# A nanobody against hemerythrin

## The starting interface

The starting design is a nanobody that sits against the C-terminal end of a hemerythrin from Planctomycetota and reaches a nearby loop.

Target sequence: MAIQWTESLSVGVGTIDEQHKGIFSRVNNLLSAMAQGKGRDEVGKVIVFLADYVVKHFSAEEAIMAKNNYDGLPSQKAEHALFIKDFSALKKEFETKGVTPHLVIQVQQKICNWLTNHIGNEDKKIGAFLKMKV

Starting nanobody: QVQLVESGGRLVQTGGSLRLSCAASGDTSSILRMGWFRQAPGKEREFVAAIDWKDGGTYYADSVAGRFTISRDNAKNTVALQMNSLKPEDTAIYYCAALARDYYGTETLYWGQGTQVTVSS

This is the structural model for those sequences.
Amino acid sequence: MAIQWTESLSVGVGTIDEQHKGIFSRVNNLLSAMAQGKGRDEVGKVIVFLADYVVKHFSAEEAIMAKNNYDGLPSQKAEHALFIKDFSALKKEFETKGVTPHLVIQVQQKICNWLTNHIGNEDKKIGAFLKMKV
Amino acid sequence: QVQLVESGGRLVQTGGSLRLSCAASGDTSSILRMGWFRQAPGKEREFVAAIDWKDGGTYYADSVAGRFTISRDNAKNTVALQMNSLKPEDTAIYYCAALARDYYGTETLYWGQGTQVTVSS
Repeated sequence: MAIQWTESLSVGVGTIDEQHKGIFSRVNNLLSAMAQGKGRDEVGKVIVFLADYVVKHFSAEEAIMAKNNYDGLPSQKAEHALFIKDFSALKKEFETKGVTPHLVIQVQQKICNWLTNHIGNEDKKIGAFLKMKV
Repeated sequence: QVQLVESGGRLVQTGGSLRLSCAASGDTSSILRMGWFRQAPGKEREFVAAIDWKDGGTYYADSVAGRFTISRDNAKNTVALQMNSLKPEDTAIYYCAALARDYYGTETLYWGQGTQVTVSS
């Protein structure tokens, strides 16, 4: 149920790795709050914390890519936009229906899986690129 | 576009030596830096060594420093990795990489298909 950052997800850039760990922590807080039956206000605050953190993280990653003229910036922006769209839909579902079994499944499948695949495939390309820019 | 072809990977004994080569073709005048990464089964791809194409400055991962030497031949558009005192931990697919900048300033990291190095005990 919870997602775990492991060294196999390291992209080789300390600041990016720390931000990824921060996202994983906030997703796990959301999953935990929902599983423990926390109130709607408390779960809502956790969703807002996660949303704010993810947006800031994507902005920071994209700034690094732009500063270094990385050729993958447009693709990264597109992937980030799709995640924000999916996350916004989940946030709207929560605001309408509160915590439901469907919401929990969607967070696990659409957020957790996306994060591990995106980090393990696309963000590692950024790390390798930055290593060659030393 | 830059194309990279690695060669030289094979089976060697612990303590042995091996020289990998990578030939670059295509828009080679755009190359800024070339280097090597490696990936062991079940592990992430990791940086090994790089060399600046213009000034020849070299960079090494801590795990290979003193054992591996990267060199270049700009006339032939090749980079080589001399690997000495090989350990079983050096077993991996070794990938050549080239950082290149196009006319518009966009920088791309190009990859070869990899060459297998296996170090037996």

Numbering runs sequentially along each chain, without an antibody scheme. All structures and binding outcomes here come from computation, not experiment.

The binder's Phe37, Leu99, Leu109 and Trp111 cover a largely nonpolar target patch around Ala128, Phe129 and Met132. Arg33 in CDR1 also meets Met132, and Tyr59 in CDR2 rests on the target's Val134. CDR3 runs past the target's Asn69 and Asp71, while binder Glu44 and Glu107 form salt bridges with target Lys124 and Lys133, respectively. Each trial edits the running best, initially this design.

## Position 33 and the CDR3 loop

Trial 1 puts lysine in place of Arg33, which lies against the target's Met132 and hydrogen-bonds to its backbone. The edit is predicted to weaken binding severely, and no reliable pose emerges. Lysine keeps the charge, so arginine's flat, hydrogen-bonding guanidinium group probably matters.

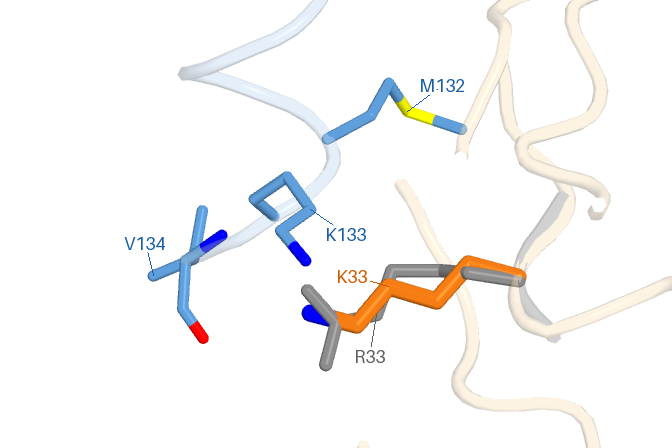
Lysine at 33 overlaid on the earlier pose near target Met132, Lys133 and Val134, with the old side chain gray, the new one orange and the target blue. These views use one predicted model apiece and draw its polar contacts as dashes; the text follows the consensus of the predictions, so the two can differ.

Trial 2 has arginine in place of Thr106 and glycine in place of Thr108. Both threonines touch the target's Asp71, and Thr108 hydrogen-bonds to it. The pair comes out ahead in the prediction and becomes the running best. Arg106 lies against Asp71, Gly108 only grazes Asp71 and Phe129, and binder Arg101 no longer sits close to target Lys133. Relieved repulsion may help, though neither edit can take sole credit. In this design Arg33 also bonds to the backbone of Lys133.

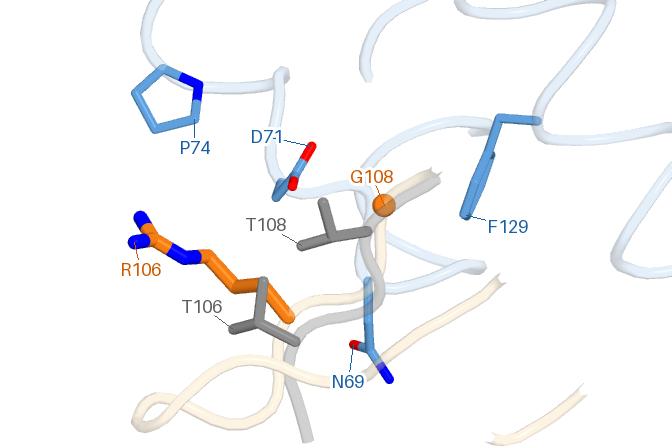
Arginine at 106 and glycine at 108, with target Asn69, Asp71, Pro74 and Phe129.

Trial 3 combines lysine in place of Arg33, beside target Met132 and Lys133, with tyrosine in place of Arg106, beside target Asp71. Predicted binding is far weaker, with no dependable placement. Lysine alone did this earlier, so little can be learned about the tyrosine.

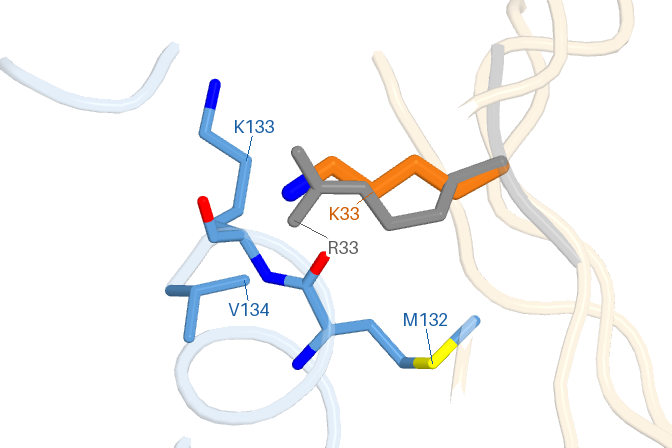
Lysine at 33 overlaid on the earlier pose, with target Met132, Lys133 and Val134.

## The side chains facing Phe129 and Met132

Trial 4 puts leucine in place of Gly35, phenylalanine in place of both Leu99 and Leu109, and histidine in place of Glu107. Gly35 skims the target's Met132, both leucines contact Phe129 and Met132, and Glu107 pairs with Lys133 while its backbone bonds to those of Asn69 and Asp71. The variant falls far behind in the prediction and cannot be placed reliably. Crowding and loss of the salt bridge are both plausible causes.

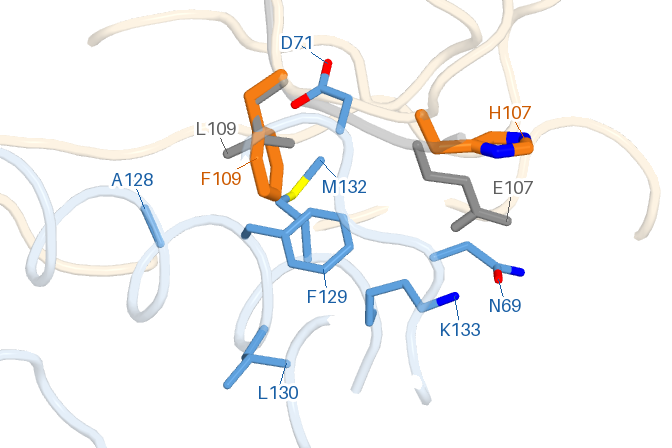
Histidine at 107 and phenylalanine at 109 overlaid on the earlier pose, with target Asn69, Asp71, Phe129, Met132 and Lys133.

Trial 5 places tryptophan in place of Leu109, which nestles against target Ala128, Phe129 and Met132. This is expected to reduce affinity sharply, and the pose becomes uncertain. Both side chains are hydrophobic, so the site probably demands a particular size and shape.

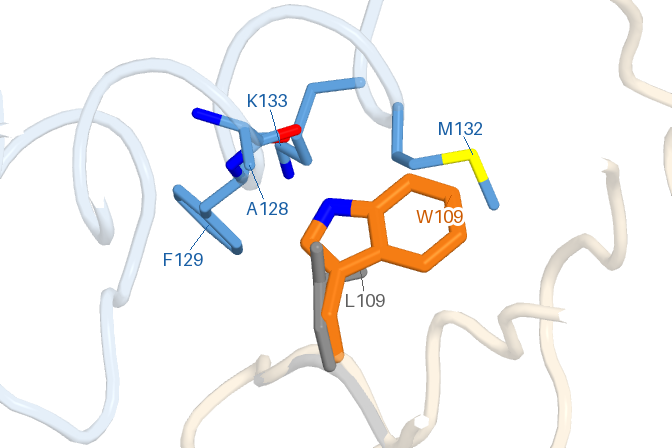
Tryptophan at 109 overlaid on the earlier pose, with target Ala128, Phe129, Met132 and Lys133.

Trial 6 pairs serine in place of that same Leu109 with valine in place of Asp102, which has no consistent target contact. The combination is predicted to be very damaging. Val102 reaches the target's Asp71, and binder Arg106 gains a bond to the backbone of target Tyr70. However, Ser109 keeps only Phe129, and binder Phe37 and Phe47 lose target Ala128 and Lys131, respectively. A small polar residue likely leaves the patch underfilled.

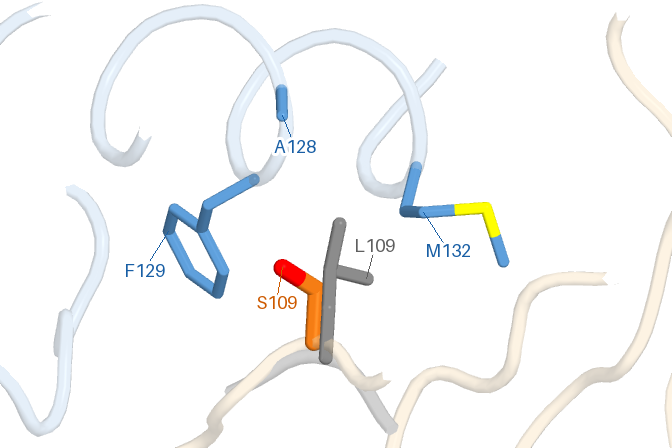
Serine at 109, with target Ala128, Phe129 and Met132.

## The CDR loops along the target surface

Trial 7 has glycine in place of Tyr104, which makes no lasting contact, and leucine in place of Arg106, which rests on target Asp71. The edits are predicted to be tolerated, with little change, and are not carried forward. Gly104 stays clear of the target, while Leu106 touches Asn69 and Asp71. A positive charge at 106 appears optional.

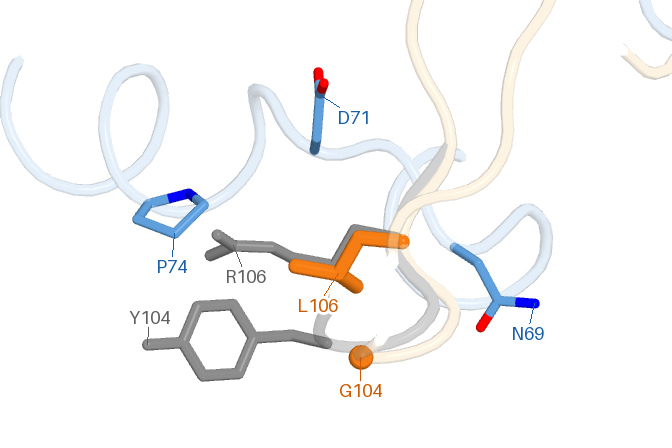
Leucine at 106 and glycine at 104, with target Asn69, Asp71 and Pro74.

Trial 8 puts glutamine in place of Arg33, the hydrogen-bond donor to the target backbone at Met132 and Lys133. The design comes out far behind in the prediction, without a trustworthy pose. Glutamine can also donate hydrogen bonds, but may lack the necessary reach and charge.

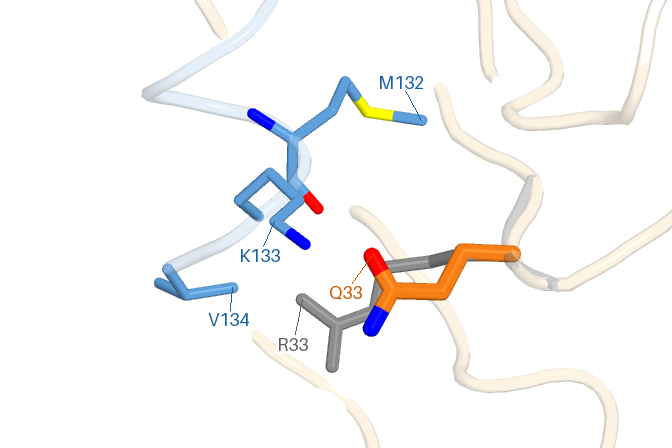
Glutamine at 33 overlaid on the earlier pose, with target Met132, Lys133 and Val134.

Trial 9 brings phenylalanine in place of Tyr59, against target Val134, and proline in place of Leu109, on the nonpolar patch. Expected affinity drops steeply, and the complex is poorly defined. Proline may distort CDR3 and remove leucine's packing, but the lost tyrosine hydroxyl is not tested separately.

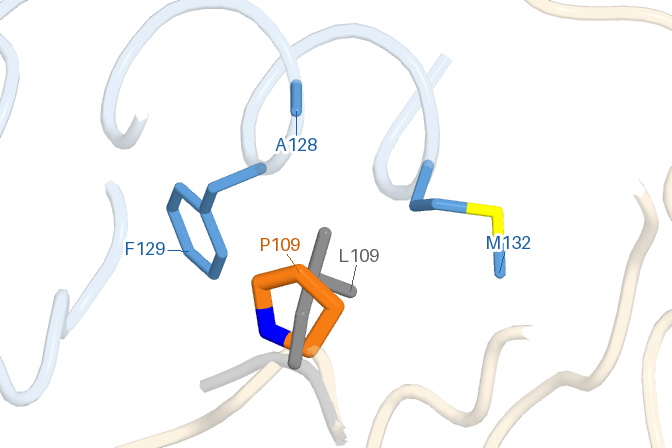
Proline at 109 overlaid on the earlier pose, with target Ala128, Phe129 and Met132.

Trial 10 has aspartate in place of Arg33, leucine in place of Gly105, histidine in place of Arg106 and arginine in place of Glu107. The old residues meet target Met132, Asn69 (lightly), Asp71 and Lys133, respectively. The set is predicted to weaken binding greatly, leaving no credible pose. The charge reversals are likely suspects: aspartate cannot donate arginine's hydrogen bonds, and Arg107 would face a lysine.

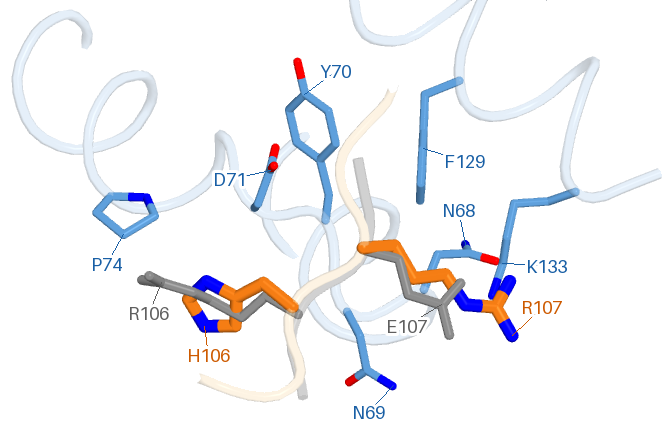
Arginine at 107 and histidine at 106 overlaid on the earlier pose, with target Asn69, Asp71, Phe129 and Lys133.

## The contacts around Met132 and Lys133

Trial 11 puts glutamate in place of Arg33 and asparagine in place of Gly35. Arg33 lies against the target's Met132, which Gly35 only brushes. The prediction puts this variant far behind and gives no settled pose. An acid is probably a poor partner for backbone carbonyl oxygens, and asparagine may add crowding.

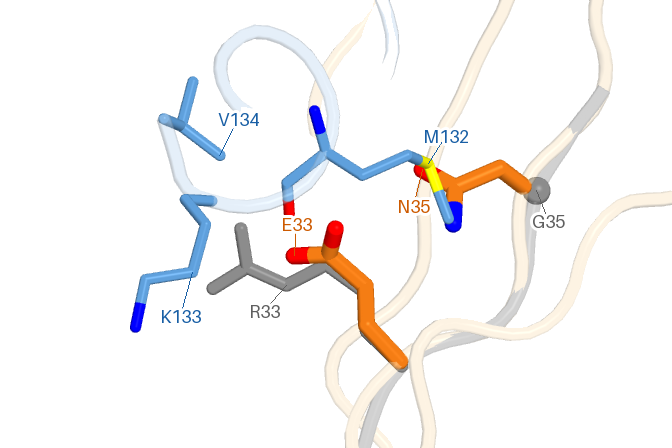
Glutamate at 33 and asparagine at 35 overlaid on the earlier pose, with target Met132, Lys133 and Val134.

Trial 12 has tyrosine in place of both Arg33 and Leu109, glutamine in place of Glu107 and lysine in place of Gly108. The first two contact target Met132, Glu107 pairs with Lys133, and Gly108 grazes Asp71 and Phe129. These edits are expected to reduce affinity drastically, and the binder finds no reliable position. With so many contacts altered, no single cause can be assigned.

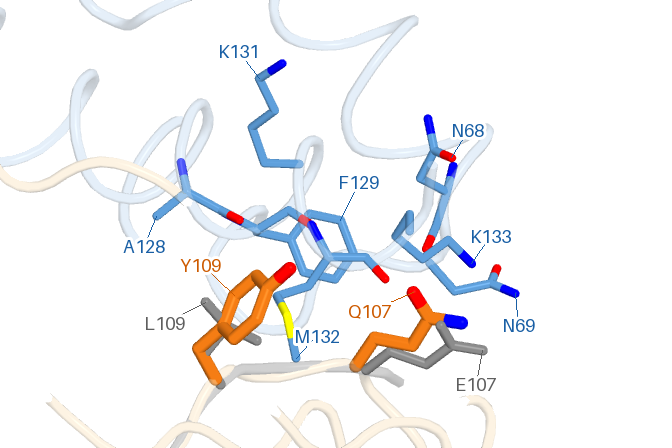
Glutamine at 107 and tyrosine at 109 overlaid on the earlier pose, with target Asn69, Phe129, Met132 and Lys133.

Trial 13 puts isoleucine in place of Tyr59, leucine in place of both Gly105 and Glu107, and phenylalanine in place of Leu109. The originals touch target Val134, Asn69 (lightly), Lys133 and the nonpolar patch, respectively. Binding is predicted to weaken severely, with the pose left in doubt. Added hydrophobicity apparently cannot replace a matched charge and a close fit.

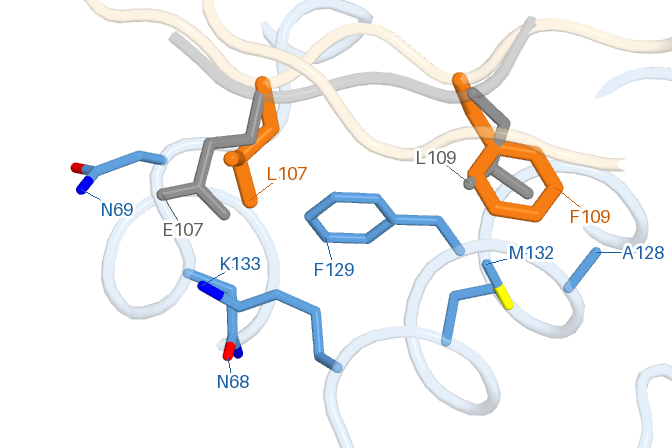
Leucine at 107 and phenylalanine at 109 overlaid on the earlier pose, with target Asn69, Phe129, Met132 and Lys133.

Trial 14 has phenylalanine in place of Gly35 and glycine in place of Ala97, both at the fringe of target Met132. The pair is predicted to be highly damaging and yields no dependable complex. Such slight contacts do not explain the loss, though a ring at 35 might occupy space that Met132 needs.

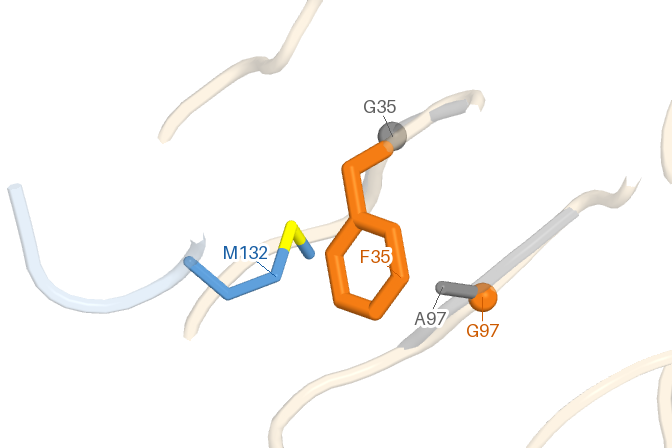
Phenylalanine at 35 and glycine at 97 overlaid on the earlier pose, with target Met132.

Trial 15 combines tyrosine in place of Arg33, at target Met132, with aspartate in place of Glu107, the partner of target Lys133. It lands far behind in the prediction, with no clear pose. Aspartate keeps the charge but shortens the reach, although losing Arg33 could be explanation enough.

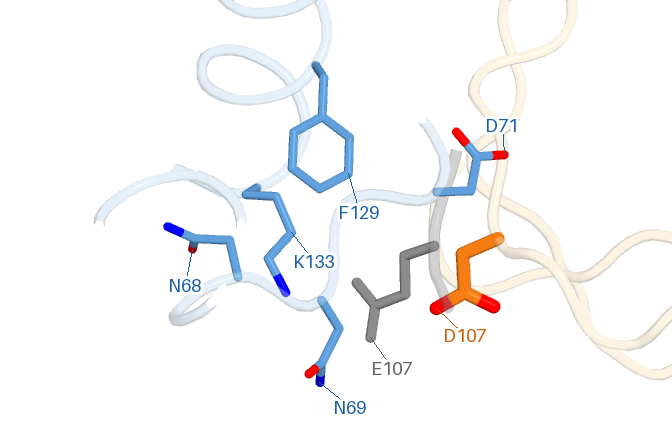
Aspartate at 107 overlaid on the earlier pose, with target Asn69, Asp71, Phe129 and Lys133.

Trial 16 puts methionine in place of Arg33, which both packs against target Met132 and bonds to the backbone there. Predicted affinity falls sharply, and placement is unreliable. Methionine mimics arginine's nonpolar stem, so packing without the guanidinium group seems insufficient.

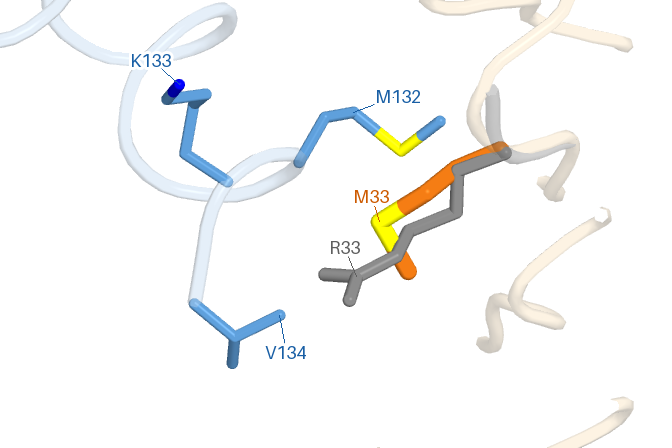
Methionine at 33 overlaid on the earlier pose, with target Met132, Lys133 and Val134.

## The margins of the interface

Trial 17 has threonine in place of Asp102, which has no regular partner on the target. The edit is predicted to strengthen binding and joins the running best. Thr102 touches and hydrogen-bonds to target Asp71. Binder Tyr103 now lies against Asp71 and bonds to its backbone, and Arg106 bonds to the backbone of target Tyr70. Exchanging an acid for a neutral hydrogen-bond donor probably lets CDR3 settle nearer this acidic residue.

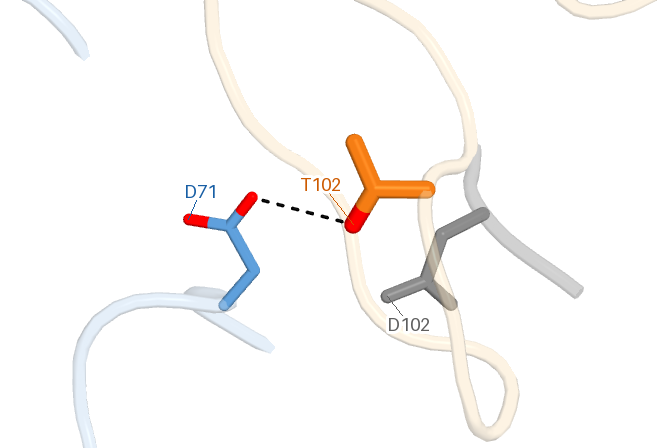
Threonine at 102, with target Asp71.

Trial 18 brings valine in place of Met34, phenylalanine in place of Ala50, serine in place of Lys54 and arginine in place of Tyr104. The first two only skim target Met132, and the others have no consistent contact. Together they are expected to enhance affinity and are carried forward. Phe50 now packs against Met132, while the other three engage the target no more than before, and Arg33 loses its bond to the Lys133 backbone. Fuller burial of Met132 is a plausible reason, but Phe50 is never tested alone.

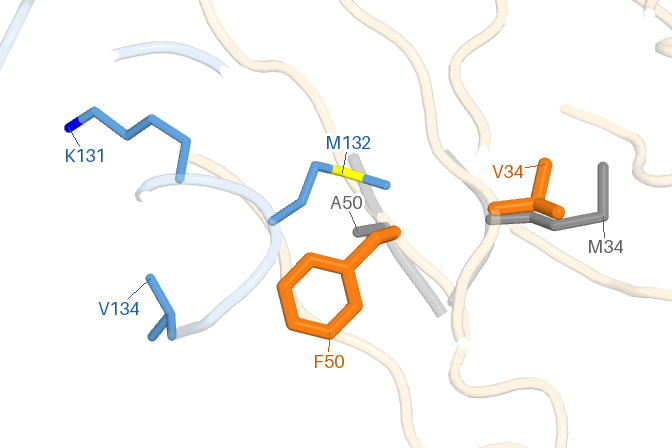
Phenylalanine at 50 and valine at 34, with target Lys131, Met132 and Val134.

## The complete interface

The overall best carries the edits of trials 2, 17 and 18. It is predicted to bind far better than the start, with a confidently modelled interface.

Final nanobody: QVQLVESGGRLVQTGGSLRLSCAASGDTSSILRVGWFRQAPGKEREFVAFIDWSDGGTYYADSVAGRFTISRDNAKNTVALQMNSLKPEDTAIYYCAALARTYRGREGLYWGQGTQVTVSS

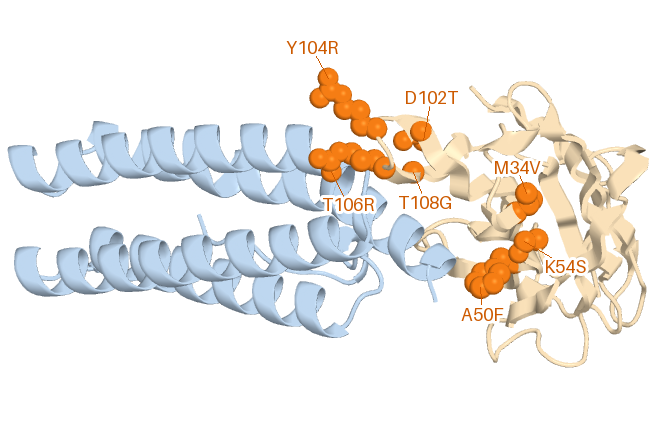
The final complex, with the target pale blue, the binder pale orange and side chains that differ from the start as orange spheres.

The predictions favor a close-fitting hydrophobic cover over the target's Ala128, Phe129 and Met132, supplied by binder Phe37, Phe50, Leu99, Leu109 and Trp111, with Phe47 and Tyr59 alongside on target Lys131 and Val134. They favor arginine at 33, finally bonded to the target backbone at Met132 and Val134, and leucine at 109. Every variant replacing either fares much worse in the prediction.

Among polar contacts, the predictions favor a neutral hydrogen-bond donor at 102 facing target Asp71, and they retain glutamates at 44 and 107 opposite target Lys124 and Lys133. Position 106 appears more permissive, accepting arginine or leucine. They argue against an acid at 102 and against bulkier or small polar residues at 109. Enlarging Gly35 or replacing Glu107 also looks risky, though those edits were only tried alongside others.